# Shaping an antibody against an IS110-like transposase domain

The binder covers a mostly helical surface, with a short stretch of loop, where charged side chains lie beside nonpolar ones. This surface belongs to the target, a transposase IS110-like N-terminal domain-containing protein from Bacillota.

Target: MEILIERCCGLDVHKKSITACIITPKGKEIRSFETLTRRLVDLVDWIKSERCSHVAMESTGDYWKPIYNLLELEDVKPIVVNAQHIKAVPGEKRM

Starting antibody Fv: VH: EVQLVQSGAEVKKPGASVKVSCKASGYTFTFPYTYWVRQAPGQGLEWIGEIDTQFKKTNFNEKFKSRATLTVDTSTSTAYLELSSLRSEDTAVYYCARILLTYYWGQGTLVTVSS VL: DIQMTQSPSSLSASVGDRVTITCKASQNIDGSLAWFQQKPGKAPKGLIRSAKTLLSGVPSRFSGSGSGTDFTLTISSLQPEDFATYYCQQYETDEHTFGQGTKVEIK

Predicted complex (target, then binder):
């Protein structure tokens, strides 16, 4: 049985930090970023360097807007979801 | 294209203050991050400070912290550096940079402090 | 604060040469390092952020490497427009610091 593994990113956005999880065929990596513009530029660079095809983010309030705007400027189209709807990429399911 | 225009050269006496402006043109969104550096004649670059308007945070080189104020007027897309209690060693070209994903720099403002 | 030391302070090179400039931090800055180019009478220009990430519009002959305390800017084939002064800058801490600069001159 073959499992299609995609390159995807999930963002858990809070007032002072963003926790990012990137899942690729090589595995799963988690990093945290302060909510400062210079640190969010590093997050966008990481997402692009991993060539993520899907980015989903969960946020309370409007804390998602700064990272969303940076991603759009780099032609990465994220999806904003509530906590119940942020999904891990199917490829990280147990085989 | 984004253009950053800084205010003109200034001549000041010791003890005075100077306020340098940095205006963006042709731009529909606020630069979230403004960086200030200076360069004394024949010297290297010296970081003064930064302001992150998205997250309302200002950081300074400790050398300038007591004398420098950074502000941004988003309605006019203009950033300001104010430096007080000027001394002759503050004579320099002052540069702004506005940062989104790359650096956009102003042309520099010469501030001369002499008695 | 963190001291940034560049080597060499100046060098002479010819068009087409491979040029390497180093920058050393007094303590670990992970990858929080930028490189800038400055020509006389002009504002600095950003080249690289995050030690290795080439900024938009910067020619691919420029590259950055390193992490921790030791960093390198490389110009693979020097062009006439690359004669300038180059600065590294750390932004790991709240107080950012520039290196003293490296002047690249025509041989």
């Amino acid at each position: 049985m073959e499992i299609l593994i995609e390159r995807c990113c999930g963002l858990d956005v809070h007032k002072k930090s963003i926790t990012a999880c990137i899942i690729t065929p090589k595995g799963k990596e988690i990093r945290s970023f302060e909510t400062l513009t210079r640190r969010l530029v590093d997050l966008v660079d990481w997402i692009k360097s991993e060539r993520c095809s899907h980015v989903a983010m969960e946020s309370t309030g409007d804390y998602w807007k700064p990272i969303y705007n940076l991603l759009e400027l780099e032609d990465v189209k994220p999806i904003v979801v509530n906590a119940q709807h942020i999904k891990a990429v199917p490829g990280e399911k147990r085989m | 294209e984004v253009q950053l225009v800084q205010s003109g050269a200034e001549v000041k006496k010791p003890g005075a203050s100077v306020k340098v402006s940095c205006k963006a043109s042709g731009y529909t969104f606020t630069f979230p991050y403004t960086y200030w550096v200076r360069q004394a004649p024949g010297q290297g670059l010296e970081w003064i400070g930064e302001i992150d308007t998205q997250f309302k945070k200002t950081n300074f080189n400790e050398k300038f912290k007591s004398r420098a104020t950074l502000t941004v007027d988003t309605s006019t897309s203009t950033a300001y550096l104010e430096l007080s209690s000027l001394r002759s060693e503050d004579t320099a070209v002052y540069y702004c940079a506005r940062i989104l994903l790359t650096y956009y720099w102003g042309q520099g403002t010469l501030v001369t402090v002499s008695s | 604060d963190i001291q940034m030391t560049q080597s060499p302070s100046s060098l002479s090179a010819s068009v087409g040469d491979r040029v390497t400039i180093t920058c050393k931090a007094s303590q670990n800055i992970d990858g929080s390092l930028a490189w800038f180019q400055q020509k006389p009478g002009k504002a600095p220009k950003g080249l690289i952020r995050s030690a290795k990430t080439l900024l938009s519009g910067v020619p691919s002959r420029f590259s950055g490497s390193g992490s921790g305390t030791d960093f390198t800017l490389t110009i693979s084939s020097l062009q006439p427009e690359d004669f300038a002064t180059y600065y590294c800058q750390q932004y790991e801490t709240d107080e950012h610091t520039f290196g003293q600069g490296t002047k690249v001159e025509i041989k």

Numbering is sequential along each chain rather than following an antibody scheme. All structures and binding changes here are computed predictions, unconfirmed by measurement. Each round makes a substitution in the working design, the best so far.

## Round 1: heavy-chain Y33K

Heavy-chain Y33, in CDR-H1, rests against target T37 and R38. How does Y33K affect affinity?

Prediction: Affinity decreases, so Y33 stays. The variant cannot be placed reliably. Lysine probably sacrifices ring packing while bringing positive charge near target R38.

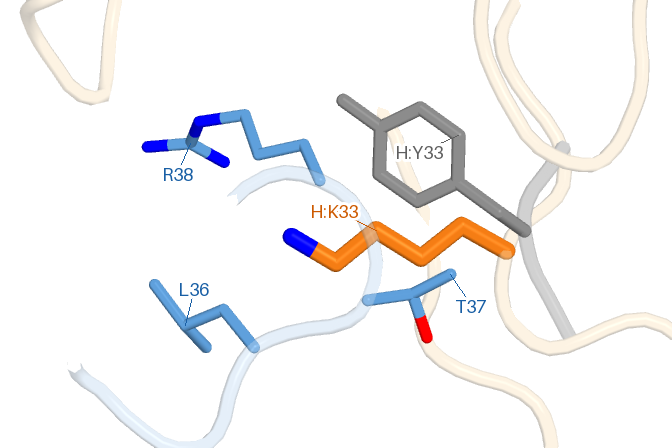
Heavy-chain Y33K overlaid on the earlier pose, with the old side chain gray, the new one orange and target L36, T37 and R38 blue. Here and below, any dashes link polar atoms that lie close in one sampled model; the description keeps to bonds found in a majority of the models.

## Round 2: light-chain S32G

Light-chain S32, in CDR-L1, grazes target R39. Would S32G outcompete the working design?

Prediction: Plausibly not; they look evenly matched, and S32 stays. Glycine makes no lasting target contact, suggesting that serine contributes little at this stage.

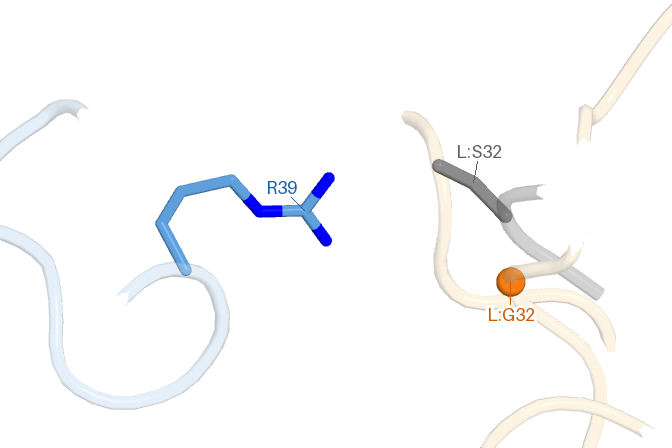
Light-chain S32G with target R39.

## Round 3: light-chain R49L

Light-chain R49, a framework residue, touches target V41 and forms a salt bridge with target D45. Does R49L strengthen or weaken binding?

Prediction: Binding weakens greatly, so R49 stays. No dependable pose emerges. Leucine is uncharged, making the loss of the salt bridge a likely cause.

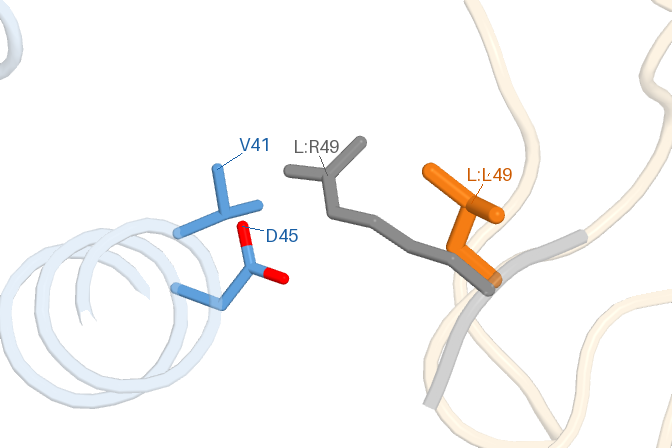
Light-chain R49L overlaid on the earlier pose, with target V41 and D45.

## Round 4: light-chain T53I

Light-chain T53, in CDR-L2, has no consistent target contact. What does T53I do to affinity?

Prediction: There is no discernible effect, and T53 stays. Isoleucine reaches target D45, but a hydrocarbon against a charged residue probably offers little.

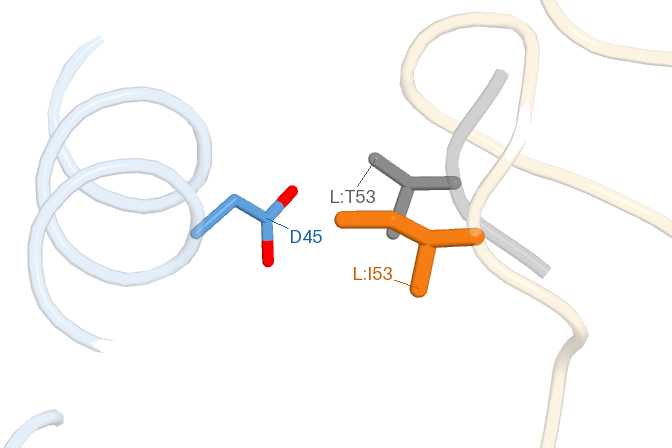
Light-chain T53I with target D45.

## Round 5: light-chain D94W

Light-chain D94, in CDR-L3, forms a salt bridge with target R38. Would D94W outcompete the working design?

Prediction: No, it would plausibly lose by a wide margin, so D94 stays. Its placement is uncertain. Tryptophan removes the complementary charge and may also crowd the site.

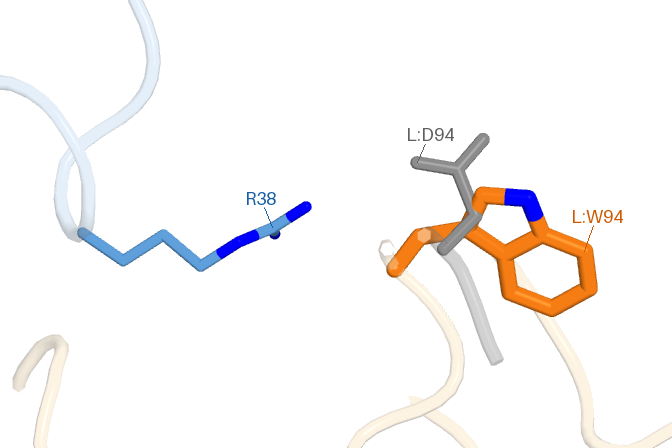
Light-chain D94W overlaid on the earlier pose, with target R38.

## Round 6: heavy-chain F31M

Heavy-chain F31, in CDR-H1, makes no sustained contact with the target. Does F31M strengthen or weaken binding?

Prediction: Binding strengthens greatly, and F31M joins the working design. Methionine makes no sustained contact either. Elsewhere, heavy-chain D52 gains packing against target T37, while heavy-chain L101 loses touch with target L70. These shifts do not explain so large a gain.

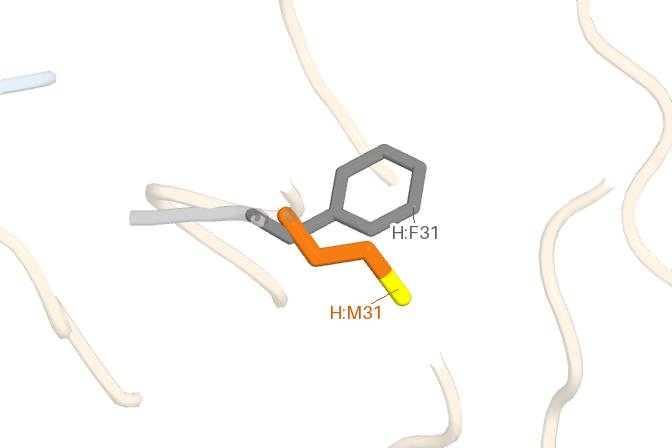
Heavy-chain F31M, with no target residue close enough to draw.

## Round 7: heavy-chain P32A

Heavy-chain P32, in CDR-H1, only brushes target T37. How does P32A affect affinity?

Prediction: Affinity decreases sharply, so P32 stays. Alanine still brushes target T37, heavy-chain M31 meets target N69, and heavy-chain Y33 hydrogen-bonds to the backbone of target R38. However, light-chain S32 and Y91 lose hydrogen bonds to target R39, as does light-chain S50 to target D42. Proline's rigidity may hold a loop shape that seats both chains.

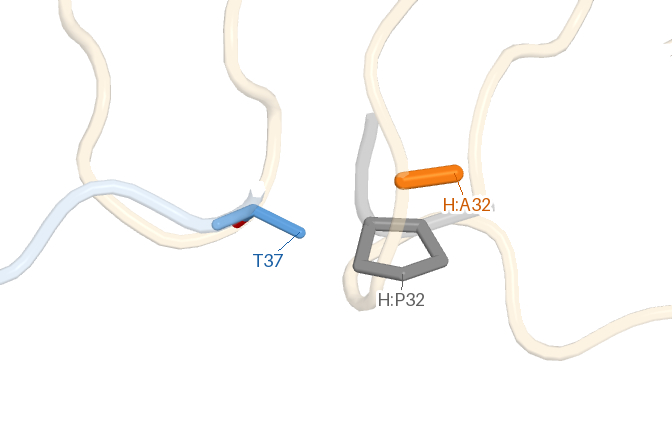
Heavy-chain P32A with target T37.

## Round 8: heavy-chain N59E

Heavy-chain N59, in CDR-H2, lightly touches target R38. Would N59E outcompete the working design?

Prediction: Plausibly not; they look level, and N59 stays. Glutamate finds no stable target partner, and light-chain H96 loses its packing against target R38. Merely placing an opposite charge nearby seems insufficient.

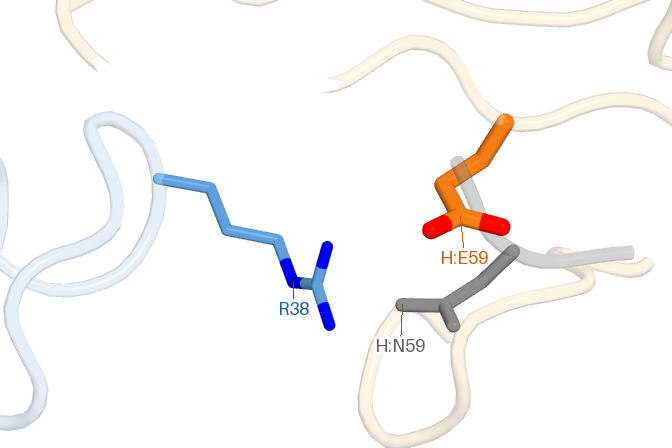
Heavy-chain N59E with target R38.

## Round 9: light-chain E92W

Light-chain E92, in CDR-L3, holds target R39 through a salt bridge and a backbone hydrogen bond. Does E92W strengthen or weaken binding?

Prediction: Binding weakens, so E92 stays. Tryptophan lies against target R39, and its backbone bonds to target R38. That packing apparently cannot replace the charge pair.

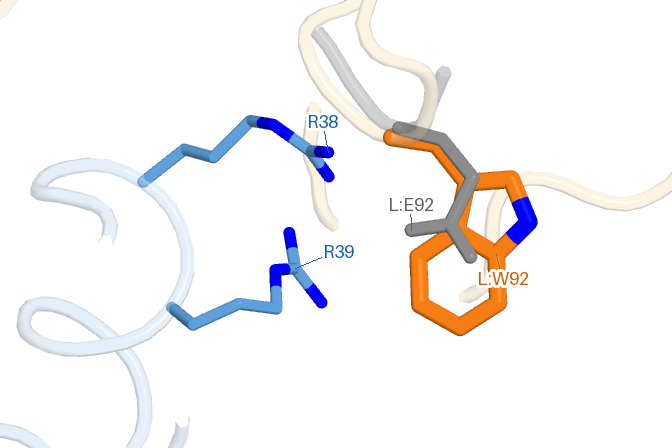
Light-chain E92W with target R38 and R39, the old binder overlaid on the new pose.

## Round 10: heavy-chain F55H

Heavy-chain F55, in CDR-H2, nestles among target T35, L36, T37, L40 and P66. What does F55H do to affinity?

Prediction: Affinity falls steeply, so F55 stays. The variant has no convincing bound arrangement. Histidine is smaller and more polar, probably a poor match for this largely nonpolar patch.

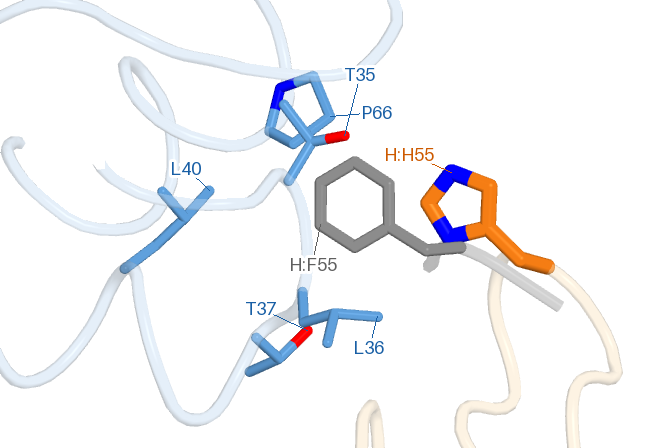
Heavy-chain F55H overlaid on the earlier pose, with target T35, L36, T37, L40 and P66.

## Round 11: light-chain R49I

In the current working design, light-chain R49 forms salt bridges with target D42 and D45. Would R49I outcompete that design?

Prediction: No, it would plausibly lose heavily, so R49 stays. The new contacts are uncertain. Isoleucine fares like leucine, suggesting that this acidic patch needs a positive partner.

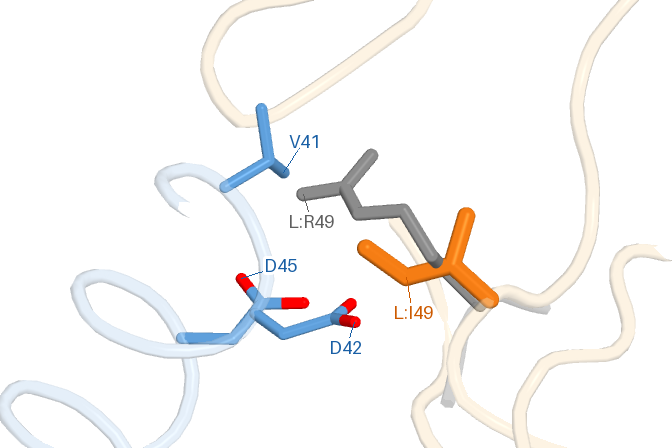
Light-chain R49I with target V41, D42 and D45.

## Round 12: light-chain E92Q

Light-chain E92 engages target R39 with both its charge and its backbone. Does E92Q strengthen or weaken binding?

Prediction: Binding weakens, so E92 stays. Glutamine keeps the backbone bond but loses the salt bridge. Heavy-chain L100 now touches target T37, light-chain S50 hydrogen-bonds to target D45, and light-chain D94 sits near the like-charged target E34. Together with E92W, this points to the value of the negative charge.

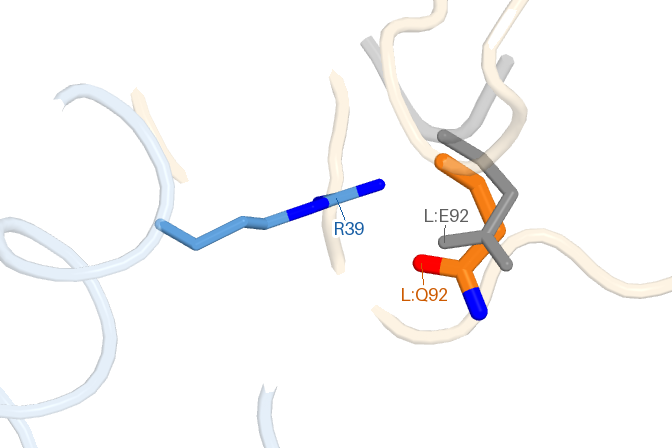
Light-chain E92Q with target R39.

## Round 13: heavy-chain F55Y

The ring of heavy-chain F55 contacts target T35, L36, T37, L40 and P66. How does F55Y affect affinity?

Prediction: Affinity increases, and F55Y is carried forward. Tyrosine keeps the same partners. Heavy-chain Q54 gains a hydrogen bond to the backbone of target P66, while light-chain H96 loses contact with target R38. Unlike histidine, tyrosine preserves the six-membered ring, and its hydroxyl may subtly reseat the loop.

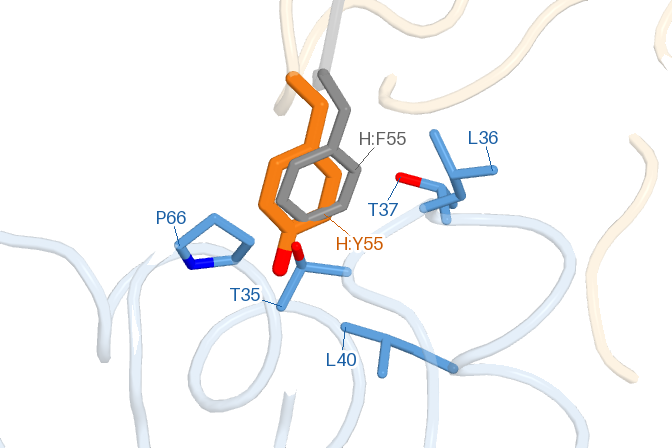
Heavy-chain F55Y with target T35, L36, T37, L40 and P66.

## Round 14: light-chain D94Q

Light-chain D94 pairs its charge with target R38. Would D94Q outcompete the working design?

Prediction: No, it would plausibly fall far behind, so D94 stays. No trustworthy pose is found. Glutamine is much smaller than tryptophan, so lost charge explains both results better than bulk does.

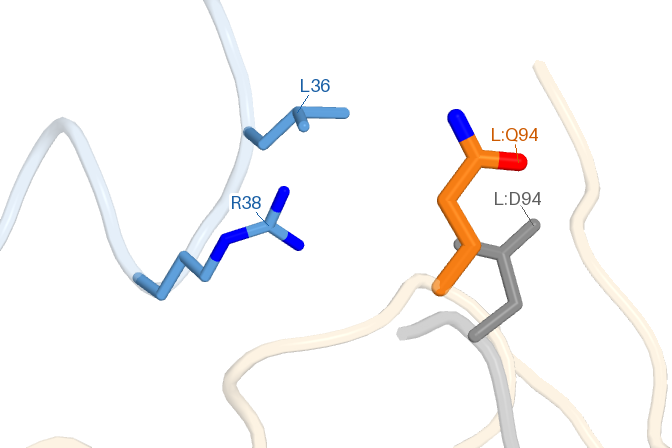
Light-chain D94Q with target L36 and R38.

## Round 15: heavy-chain Y33F

Heavy-chain Y33 lies against target T37 and R38. Does Y33F strengthen or weaken binding?

Prediction: Binding weakens greatly, so Y33 stays. The variant's position on the target is unresolved. Only the hydroxyl is removed, which implies that it matters, although the tyrosine's contacts do not show why.

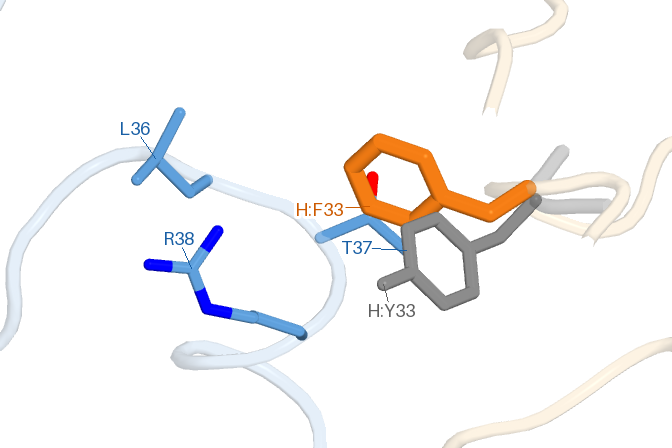
Heavy-chain Y33F overlaid on the earlier pose, with target L36, T37 and R38.

## Round 16: heavy-chain L101F

Heavy-chain L101, in CDR-H3, touches target V41 and E74. What does L101F do to affinity?

Prediction: Affinity increases, and L101F is carried forward. Phenylalanine keeps those partners and also reaches target V44 and L70. The larger ring probably covers this nonpolar helical surface more fully.

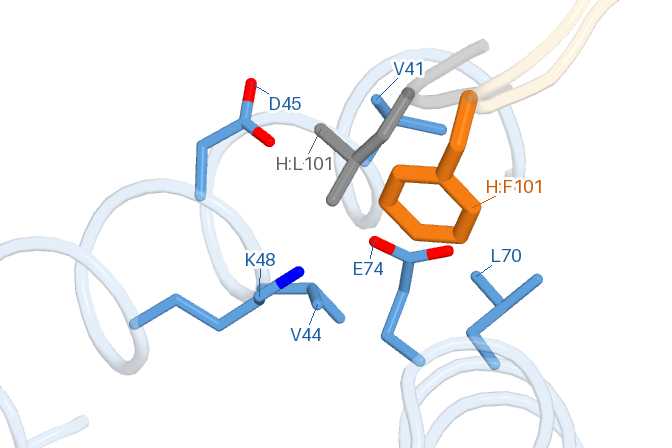
Heavy-chain L101F with target V41, V44, D45, K48, L70 and E74.

## The design with heavy-chain F31M/F55Y/L101F

The best design overall carries heavy-chain F31M/F55Y/L101F. It is predicted to bind far better than the starting antibody, with a confidently modelled interface.

Final design: VH: EVQLVQSGAEVKKPGASVKVSCKASGYTFTMPYTYWVRQAPGQGLEWIGEIDTQYKKTNFNEKFKSRATLTVDTSTSTAYLELSSLRSEDTAVYYCARILFTYYWGQGTLVTVSS VL: DIQMTQSPSSLSASVGDRVTITCKASQNIDGSLAWFQQKPGKAPKGLIRSAKTLLSGVPSRFSGSGSGTDFTLTISSLQPEDFATYYCQQYETDEHTFGQGTKVEIK

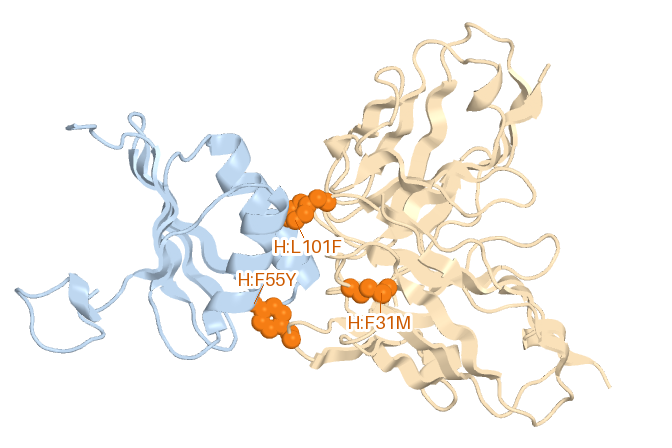
The whole final complex, with the target pale blue, the binder pale orange and the heavy-chain F31M/F55Y/L101F side chains as orange spheres.

## What this target wants

The predictions favor paired charges: acidic light-chain D94 and E92 against target R38 and R39, respectively, and basic light-chain R49 against target D45. Heavy-chain E50 also pairs with target R38, and heavy-chain D52 and Q54 hydrogen-bond to target T37, though these positions go untested.

They also favor heavy-chain aromatics: Y33 against target T37 and R38, Y55 around target L36, L40 and P66, and F101 across target V41, V44 and L70. Heavy-chain M31 and P32 are preferred despite little direct contact, perhaps for their influence on loop shape.

The modelled results argue against neutralizing the light-chain salt bridges, replacing heavy-chain P32 with alanine, putting histidine at heavy-chain position 55, or exchanging heavy-chain Y33, even for phenylalanine.